# Redesigning a nanobody against a bacterial STAS domain protein

The target, a bacterial STAS domain-containing protein: MSGPGATRTRPLPATRGDDVDNRTVRTREAGEGTSVVYITGYLNSLLGEEVAQVVHEVLDTGRPRVVLNFEGTRLINSIGISFIIGIVERMTERDGTLAFCSLNRINQELFRLTGVSRHIRAFDSEEEALAFFARSS

The starting nanobody (VHH): EVQLVESGGGLVQAGGSLRLSCAASGFIFELNIMGWYRQAPGKQRVVVASIDFLGITDYANSVKGRFTISRDNAKNTVYLQMNSLKPEDTAVYYCARLSYTPRGRQFSWGQGTQVTVSS

Modelled complex:
């Protein structure tokens, strides 16, 4: 009887090989229950879903503090904004603390126009966002 | 807790008008996409109108030019002005909030308000 443990090689999906816009989501723990989420690429429905999933996983660690770092984010479309709004709502529901950092000029204006900036502070740098969390109780 | 409370339904003669209101709480109203849906007896619930966080609206073809969705972010309220009502508009009307979660789009619904249009 063949045992379990045989590994099937799957073909690589074409979309994985087509990641020409360098789309990634990475996280880093910054101490004291603070996580930084780095968002690289075009923030559309695909990347937005990935960011939302990563934040969901981070929030499962208790009373999290989250910084979304947009340094690698070139553009954000309307669906991407909708995912960011969903993250804002979830952080509020969990009594978490959320900050943004490193938005380019175009994305800063987008967040101003949509009203997101009235609810979430954005900082020029990650260091400033982390200092804000250290100052807040 | 998300709460959506519709009001303003009732009985009206064909050609008449009604204004529905939906009072919302438990979420950041100004950032959310809001909508009106309706369900006639024995039929599926279908979209009537939507309005997003920029105030951009969309309408089902059957109500374009007769119905107007609007929102008042200061009062956490979304409205549906219904003009030139027809018997075919008879349905329970539901306020809806659309949110995006890791599992995709999710709706929160009110209890509904009955609109009956007599000929």
């Amino acid at each position: 009887m063949s045992g379990p443990g045989a590994t099937r090689t799957r073909p690589l999906p074409a979309t994985r090989g087509d990641d020409v816009d360098n789309r990634t989501v990475r996280t880093r723990e910054a101490g004291e229950g603070t996580s930084v989420v780095y968002i690289t690429g075009y923030l559309n429905s695909l990347l937005g879903e990935e960011v939302a999933q990563v934040v969901h996983e981070v929030l499962d660690t208790g009373r999290p503090r989250v910084v979304l770092n947009f340094e690698g984010t070139r553009l954000i479309n309307s669906i991407g904004i909708s995912f960011i709004i969903g993250i804002v709502e979830r952080m509020t529901e969990r009594d978490g603390t959320l900050a943004f950092c490193s938005l380019n000029r175009i994305n800063q204006e987008l967040f101003r126009l949509t009203g997101v900036s009235r609810h979430i502070r954005a900082f020029d740098s990650e260091e400033e966002a982390l200092a804000f969390f250290a100052r807040s109780s | 807790e998300v709460q959506l409370v519709e009001s303003g339904g009732g009985l009206v003669q064909a050609g008449g008008s009604l204004r529905l209101s939906c009072a919302a709480s438990g979420f950041i109203f100004e950032l959310n996409i809001m909508g009106w849906y309706r369900q006639a007896p024995g039929k599926q619930r279908v979209v009537v109108a939507s309005i997003d966080f920029l105030g951009i609206t969309d309408y089902a073809n059957s109500v374009k030019g007769r119905f107007t969705i609007s929102r008042d972010n200061a009062k956490n309220t979304v409205y549906l002005q219904m003009n030139s009502l027809k018997p075919e508009d008879t349905a329970v009307y539901y306020c809806a909030r659309l949110s995006y979660t890791p599992r995709g789009r999710q709706f929160s619904w009110g209890q509904g308000t009955q609109v009956t249009v007599s000929s």

Residues are numbered sequentially along each chain, not by an antibody scheme. All structures are predictions, and every verdict on binding rests on interface scores computed from them, not on measurement.

The site is almost entirely helical. From the binder's CDR1 loop, L31 rests against target I85, G115, V116 and H119, with I28, E30 and N32 nearby. In CDR2, F53 lies over target I81, I85 and T114, and L54 also meets that threonine. In CDR3, R97 forms a salt bridge with target E89, Y100 covers target I79, S82 and F83, and P102 reaches target A52, Q53 and H56.

Each round applies a set of swaps to the reference, the best design so far. Because the swaps come together, an outcome belongs to the whole set.

## Round 1

The swaps are I28→Y, E30→L and F53→T. I28 lies against target E89 and H119, E30 pairs with target R118 and hydrogen-bonds to H119, and F53 covers target I81, I85 and T114.

The set is predicted to destabilize the complex severely, so the starting design stays. The variant cannot be placed reliably, leaving its contacts unknown. Leucine can reproduce neither polar bond of E30, which may contribute.

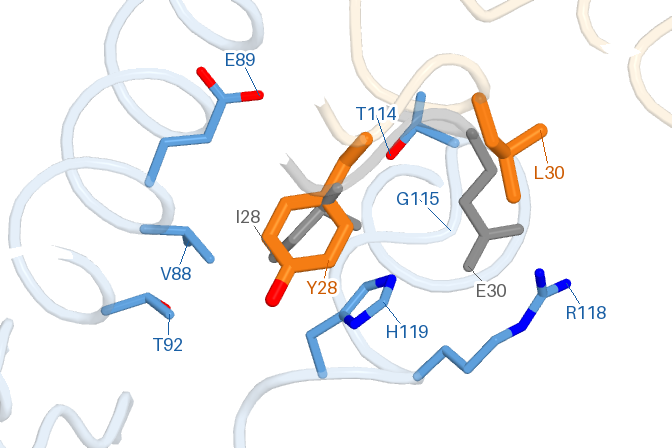
Binder swaps I28→Y and E30→L near target E89, R118 and H119, with old side chains gray, new ones orange and target residues blue. These views use one predicted model apiece and draw its polar contacts as dashes; the discussion ignores those that don't recur across predictions.

## Round 2

This round combines F53→L, D58→N and L98→I. Of the outgoing residues, only F53 has steady partners: target I81, I85 and T114.

The variant is expected to be a weaker binder and is set aside. L53 keeps target I81 and T114 but misses I85. Binder L54 gains target L110, while I28 loses its packing and backbone hydrogen bond with target E89. The losses plausibly outweigh the gain.

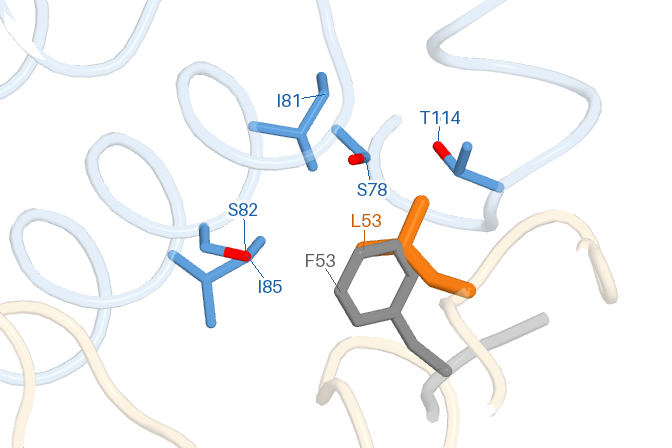
Binder F53→L beside target I81, I85 and T114.

## Round 3

Next come S99→V, P102→A and Q106→R. P102 sits against target A52, Q53 and H56, whereas S99 and Q106 make no consistent contact.

The predicted effect is roughly neutral, and the reference is kept. A102 retains target A52 and Q53, V99 only grazes target G86, and R106 finds no steady partner. The proline ring appears dispensable here.

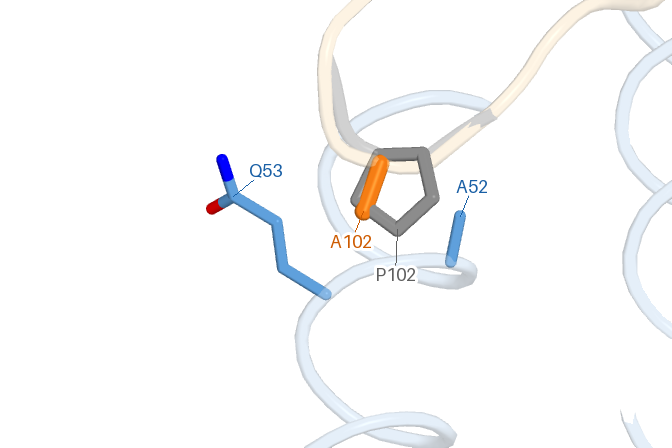
Binder P102→A near target A52 and Q53, with the old binder laid onto the new pose.

## Round 4

L31→F, F53→Y and Y100→R alter all three loops. L31 contacts target I85, G115, V116 and H119; F53 contacts target I81, I85 and T114; and Y100 contacts target I79, S82 and F83.

By the score, the result is far inferior, and it is discarded. No dependable binding geometry emerges. Phenylalanine may crowd the space that L31 fills, and arginine would bring a charge to a largely nonpolar patch.

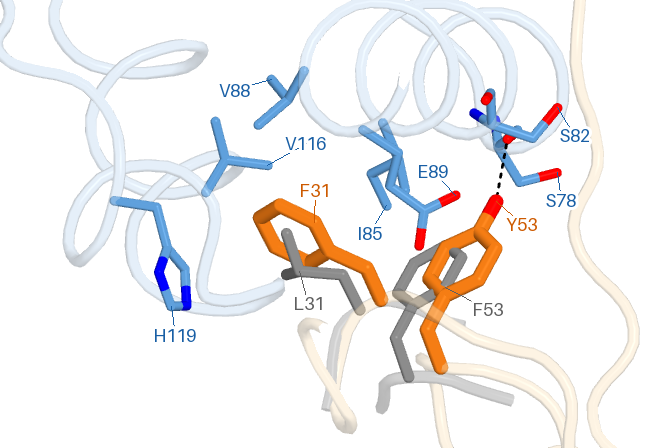
Binder L31→F and F53→Y among target S82, I85, V116 and H119.

## Round 5

The swaps are F27→S, F53→N and T101→A. F27 brushes target E89 and T101 brushes target F83, while F53 rests on target I81, I85 and T114.

Together they are predicted to stabilize the complex, and all three enter the reference. The binder shifts, and N53 hydrogen-bonds to the backbone of target T114. S99 gains a hydrogen bond to target E89, and I28 trades its backbone bond to that glutamate for packing against target V88. L54 parts from target T114 and Y100 from target I79, while S27 and A101 touch only lightly. The new polar bonds may compensate for the lost packing.

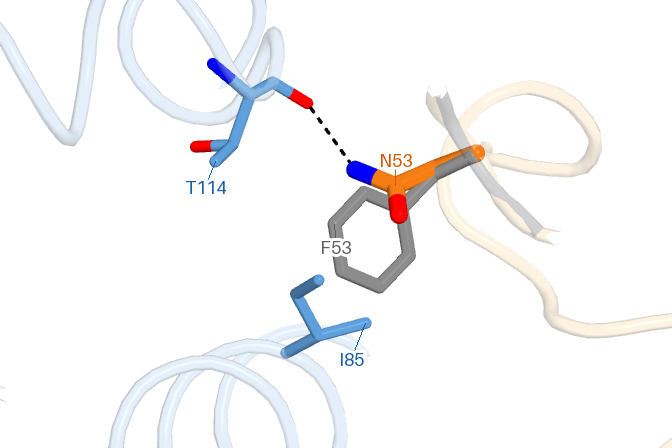
Binder F53→N near target I85 and T114, with the old binder superimposed on the new pose.

## Round 6

This round makes D52→N, D58→E and P102→A. Neither aspartate has a steady partner, and P102 still meets target A52, Q53 and H56.

The predicted effect is positive, and this variant becomes the reference. A102 lies against target Q53 and H56, while N52 and E58 make no lasting contact. The contacts do not explain the gain, and P102→A was also part of the neutral set in round 3.

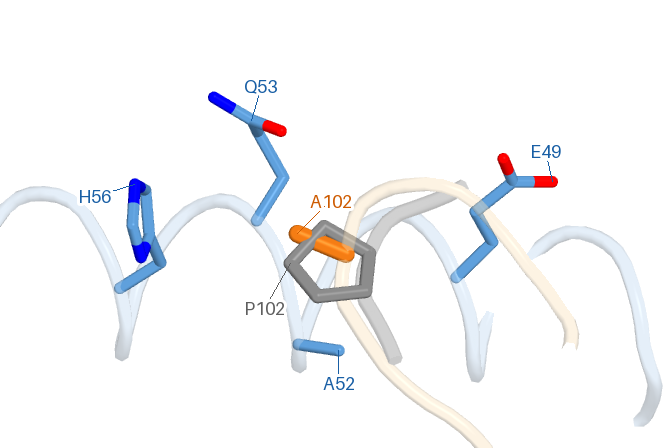
Binder P102→A alongside target E49, A52, Q53 and H56.

## Round 7

L31→T, N32→G and S99→K are tried together. L31 nestles among target I85, G115, V116 and H119, and both N32 and S99 hydrogen-bond to target E89.

A much weaker binder is expected, so the reference stands. The model settles on no trustworthy arrangement. Threonine is shorter and more polar than leucine and probably fills its place poorly, while the other swaps remove side chains that held the target glutamate.

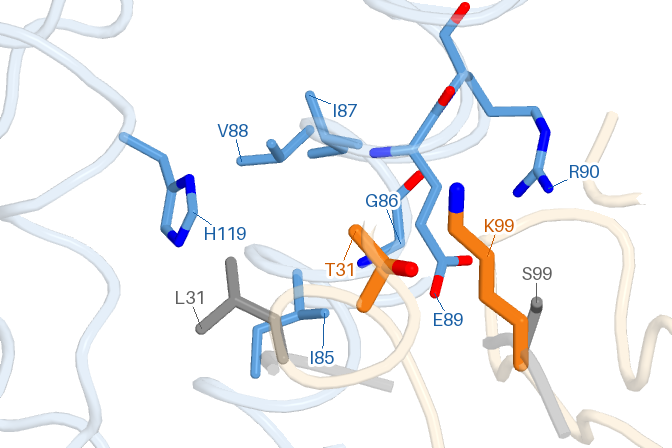
Binder L31→T and S99→K near target I85, E89, R90 and H119, with the variant laid onto the earlier design's pose.

## Round 8

The next set is I28→G, L31→D and A102→L. I28 touches target V88, E89 and H119, L31 occupies the patch around target I85 and V116, and A102 meets target Q53 and H56.

The predicted effect is strongly negative, and nothing is carried forward. The binder's position is uncertain. Burying aspartate against nonpolar side chains is generally costly, and glycine removes the neighboring side chain altogether, so CDR1 is a likely source of the loss.

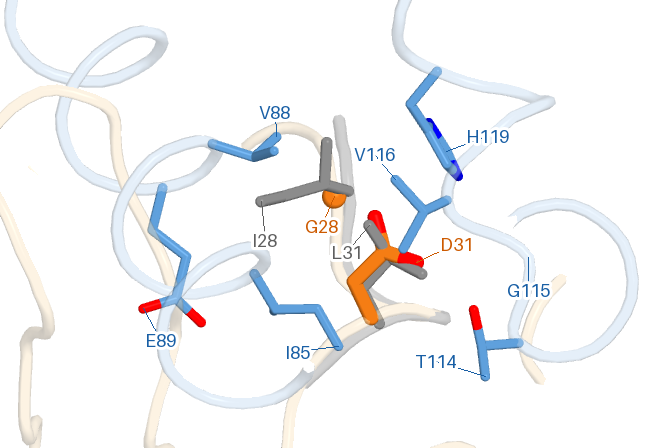
Binder L31→D and I28→G near target I85, V88, V116 and H119, with the variant overlaid on the earlier design's pose.

## Round 9

Here the swaps are I28→F, E30→Q and A102→N. I28 leans on target V88, E89 and H119, E30 bonds to target R118 and H119, and A102 adjoins target Q53 and H56.

They are predicted to destabilize the complex greatly and are dropped. No reliable contacts can be read. Glutamine resembles glutamate in shape but cannot form a salt bridge, which suggests that the charge matters, although the bulk of F28 could also be responsible.

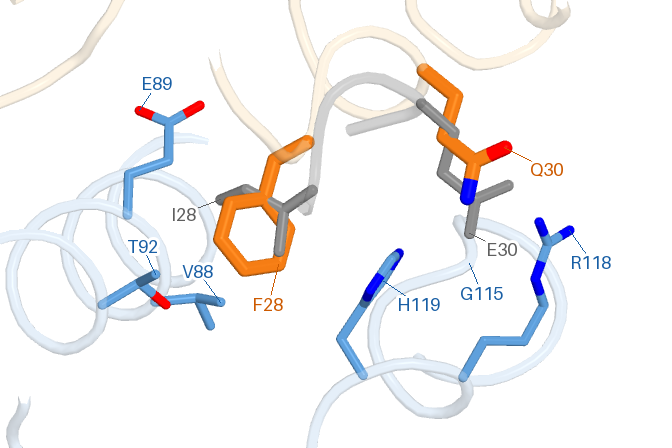
Binder I28→F and E30→Q beside target V88, E89, R118 and H119.

## Round 10

N53→F and A101→T restore starting residues and are joined by Q106→R. N53 bonds to the backbone of target T114, A101 skims target A52, F83 and R90, and Q106 has no steady partner.

The variant is about level by the score, leaving the reference unchanged. F53 again covers target I81, I85 and T114, R97 pairs with target E89, and A102 gains target A52. T101 and R106 add little contact. Meanwhile, I28 leaves target V88 and E89, and N32 loses its bond to that glutamate. Gains and losses seem to cancel, suggesting that either ring packing or a hydrogen bond can serve at position 53.

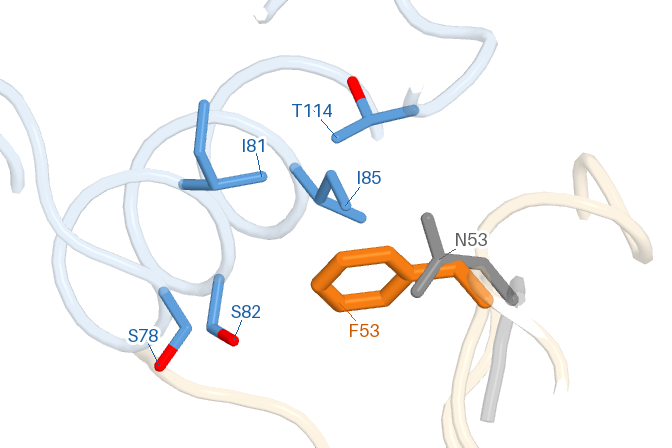
Binder N53→F next to target I81, I85 and T114.

## Round 11

This round tests N32→P, R97→E and Y100→I. In the current reference, N32 bonds to target E89, R97 pairs with target E93 close to the like-charged R90, and Y100 covers target I79, S82 and F83.

The variant is expected to bind far more weakly and is not kept. Its placement is unresolved, but each swap has a plausible cost. Proline may distort CDR1, E97 would face the acidic target E89 and E93, and isoleucine lacks tyrosine's broad ring.

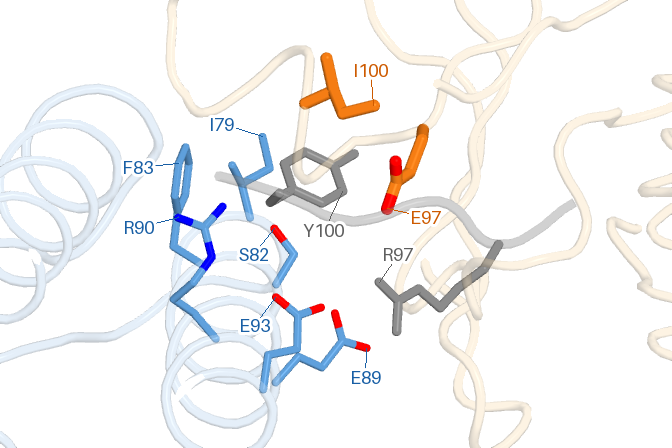
Binder Y100→I and R97→E with target I79, F83, E89 and E93.

## Round 12

S27→F, E58→D and A102→P all return to starting residues. S27 lightly touches target T92 and H119, E58 has no regular contact, and A102 rests on target Q53 and H56.

This combination is far inferior by the score, and the reference holds. F27 grazes target E89, D58 remains unengaged, and P102 meets target A52 and Q53. R97 switches from target E93 to E89, S99 loses its bond to target E89, and I28 leaves target V88. The bulkier F27 and stiffer P102 may reposition their loops, but these modest contact changes hardly explain so large a drop.

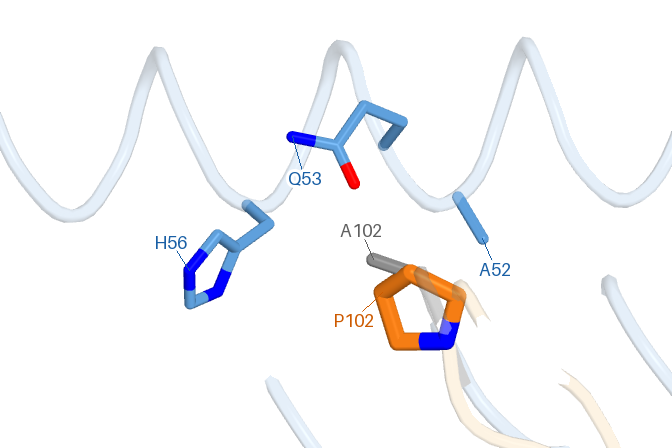
Binder A102→P beside target A52, Q53 and H56.

## Round 13

The swaps are E30→L, N53→S and S99→G. E30 bonds to target R118 and H119, N53 to the backbone of target T114, and S99 to target E89.

The predicted effect is large and negative, so none is retained. In a shifted pose, L30 lies against target I85 and H119 without the salt bridge, S53 makes only glancing contacts, and G99 has no steady ones. N32 gains hydrogen bonds to target S82, while L31 slips off target G115. The new contacts apparently cannot replace the lost polar bonds.

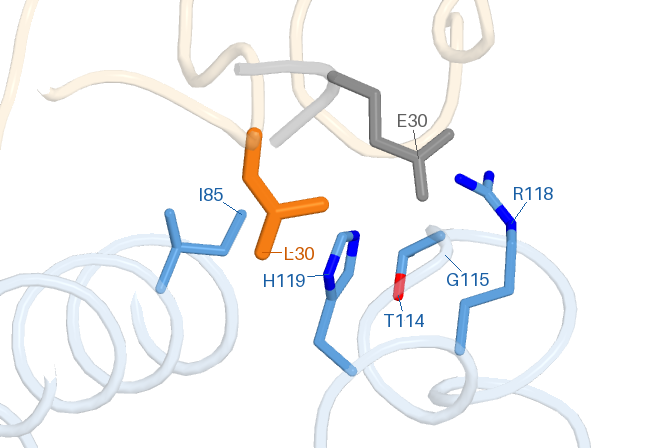
Binder E30→L near target I85, R118 and H119.

## Round 14

S99→K, Y100→S and G104→A all fall in CDR3. S99 bonds to target E89, Y100 spreads over target I79, S82 and F83, and G104 just reaches target E49.

The complex is predicted to be much less stable, and the reference remains. No convincing docked structure results. Serine is too small to cover the tyrosine's patch, and K99 might be repelled by target R90, though neither effect is isolated.

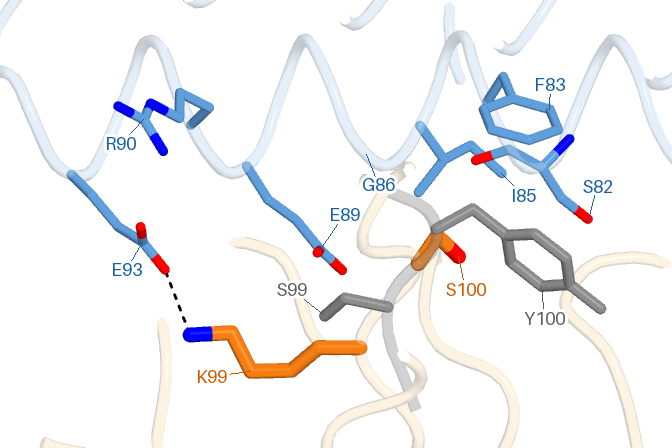
Binder Y100→S and S99→K near target S82, F83, E89 and R90.

## Round 15

This round brings N53→Y, R97→K and A101→D. N53 bonds to the backbone of target T114, R97 pairs with target E93 near R90, and A101 skims target A52, F83 and R90.

The variant is expected to be a stronger binder and becomes the reference. Y53 covers target I81, I85 and T114, K97 forms a salt bridge with target E89, and D101 remains peripheral. A102 gains a backbone hydrogen bond to target Q53, while I28 loses target V88, and N32 and S99 release target E89. Aromatic packing and a better-placed positive charge may together explain the gain. Y53 also appeared in round 4, which hints that the loss there came from its companion swaps.

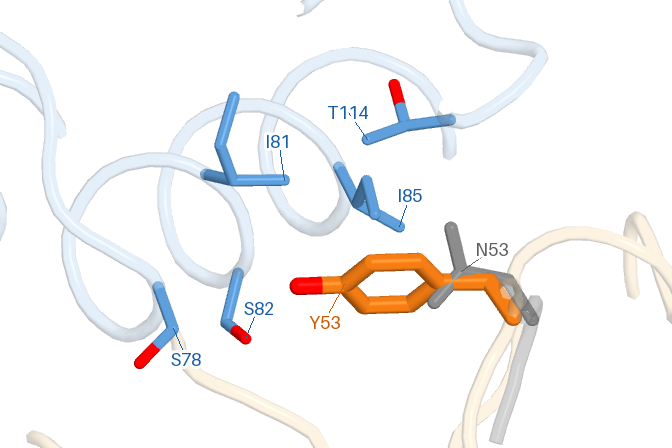
Binder N53→Y against target I81, I85 and T114.

## The resulting design

The round 15 design is the best overall and is far superior to the start by the score. It carries F27→S, D52→N, F53→Y, D58→E, R97→K, T101→D and P102→A.

Its sequence: EVQLVESGGGLVQAGGSLRLSCAASGSIFELNIMGWYRQAPGKQRVVVASINYLGITEYANSVKGRFTISRDNAKNTVYLQMNSLKPEDTAVYYCAKLSYDARGRQFSWGQGTQVTVSS

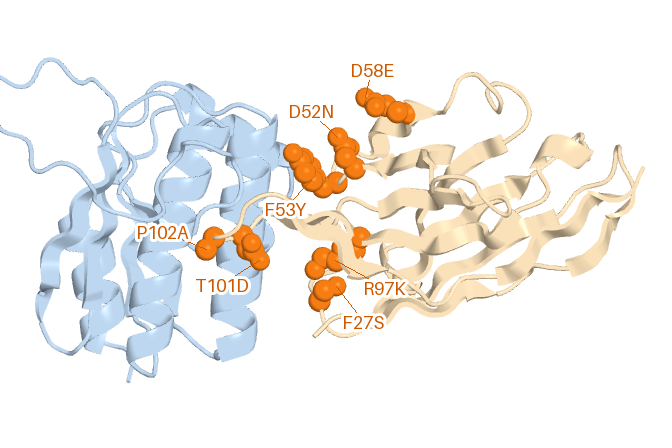
The whole final complex, with the target pale blue, the binder pale orange and side chains that differ from the start as orange spheres.

## What this target wants from a binder

The predictions favor a CDR1 with aliphatic side chains flanking an acid: I28 against target H119, L31 on the patch around target I85 and V116, and E30 paired with target R118. They also favor the ring of Y100 over target I79, S82 and F83. Every set that alters one of these four binder residues scores far worse, although none is changed alone.

Binder position 53 is more adaptable. Tyrosine or phenylalanine can cover target I81, I85 and T114, or asparagine can bond to that threonine's backbone, whereas leucine, threonine and serine appear only in losing sets. The best-scoring design also offers the positive K97 to target E89 and the small A102 to target Q53 and H56.

The predictions argue against removing the charge at binder position 30 or reversing it at 97, putting polar or aromatic residues at 31, using glycine or an aromatic at 28, and giving up the ring at 100. Glycine or proline at 32 and lysine or glycine at 99 also warrant caution, though they occur only alongside other suspect swaps.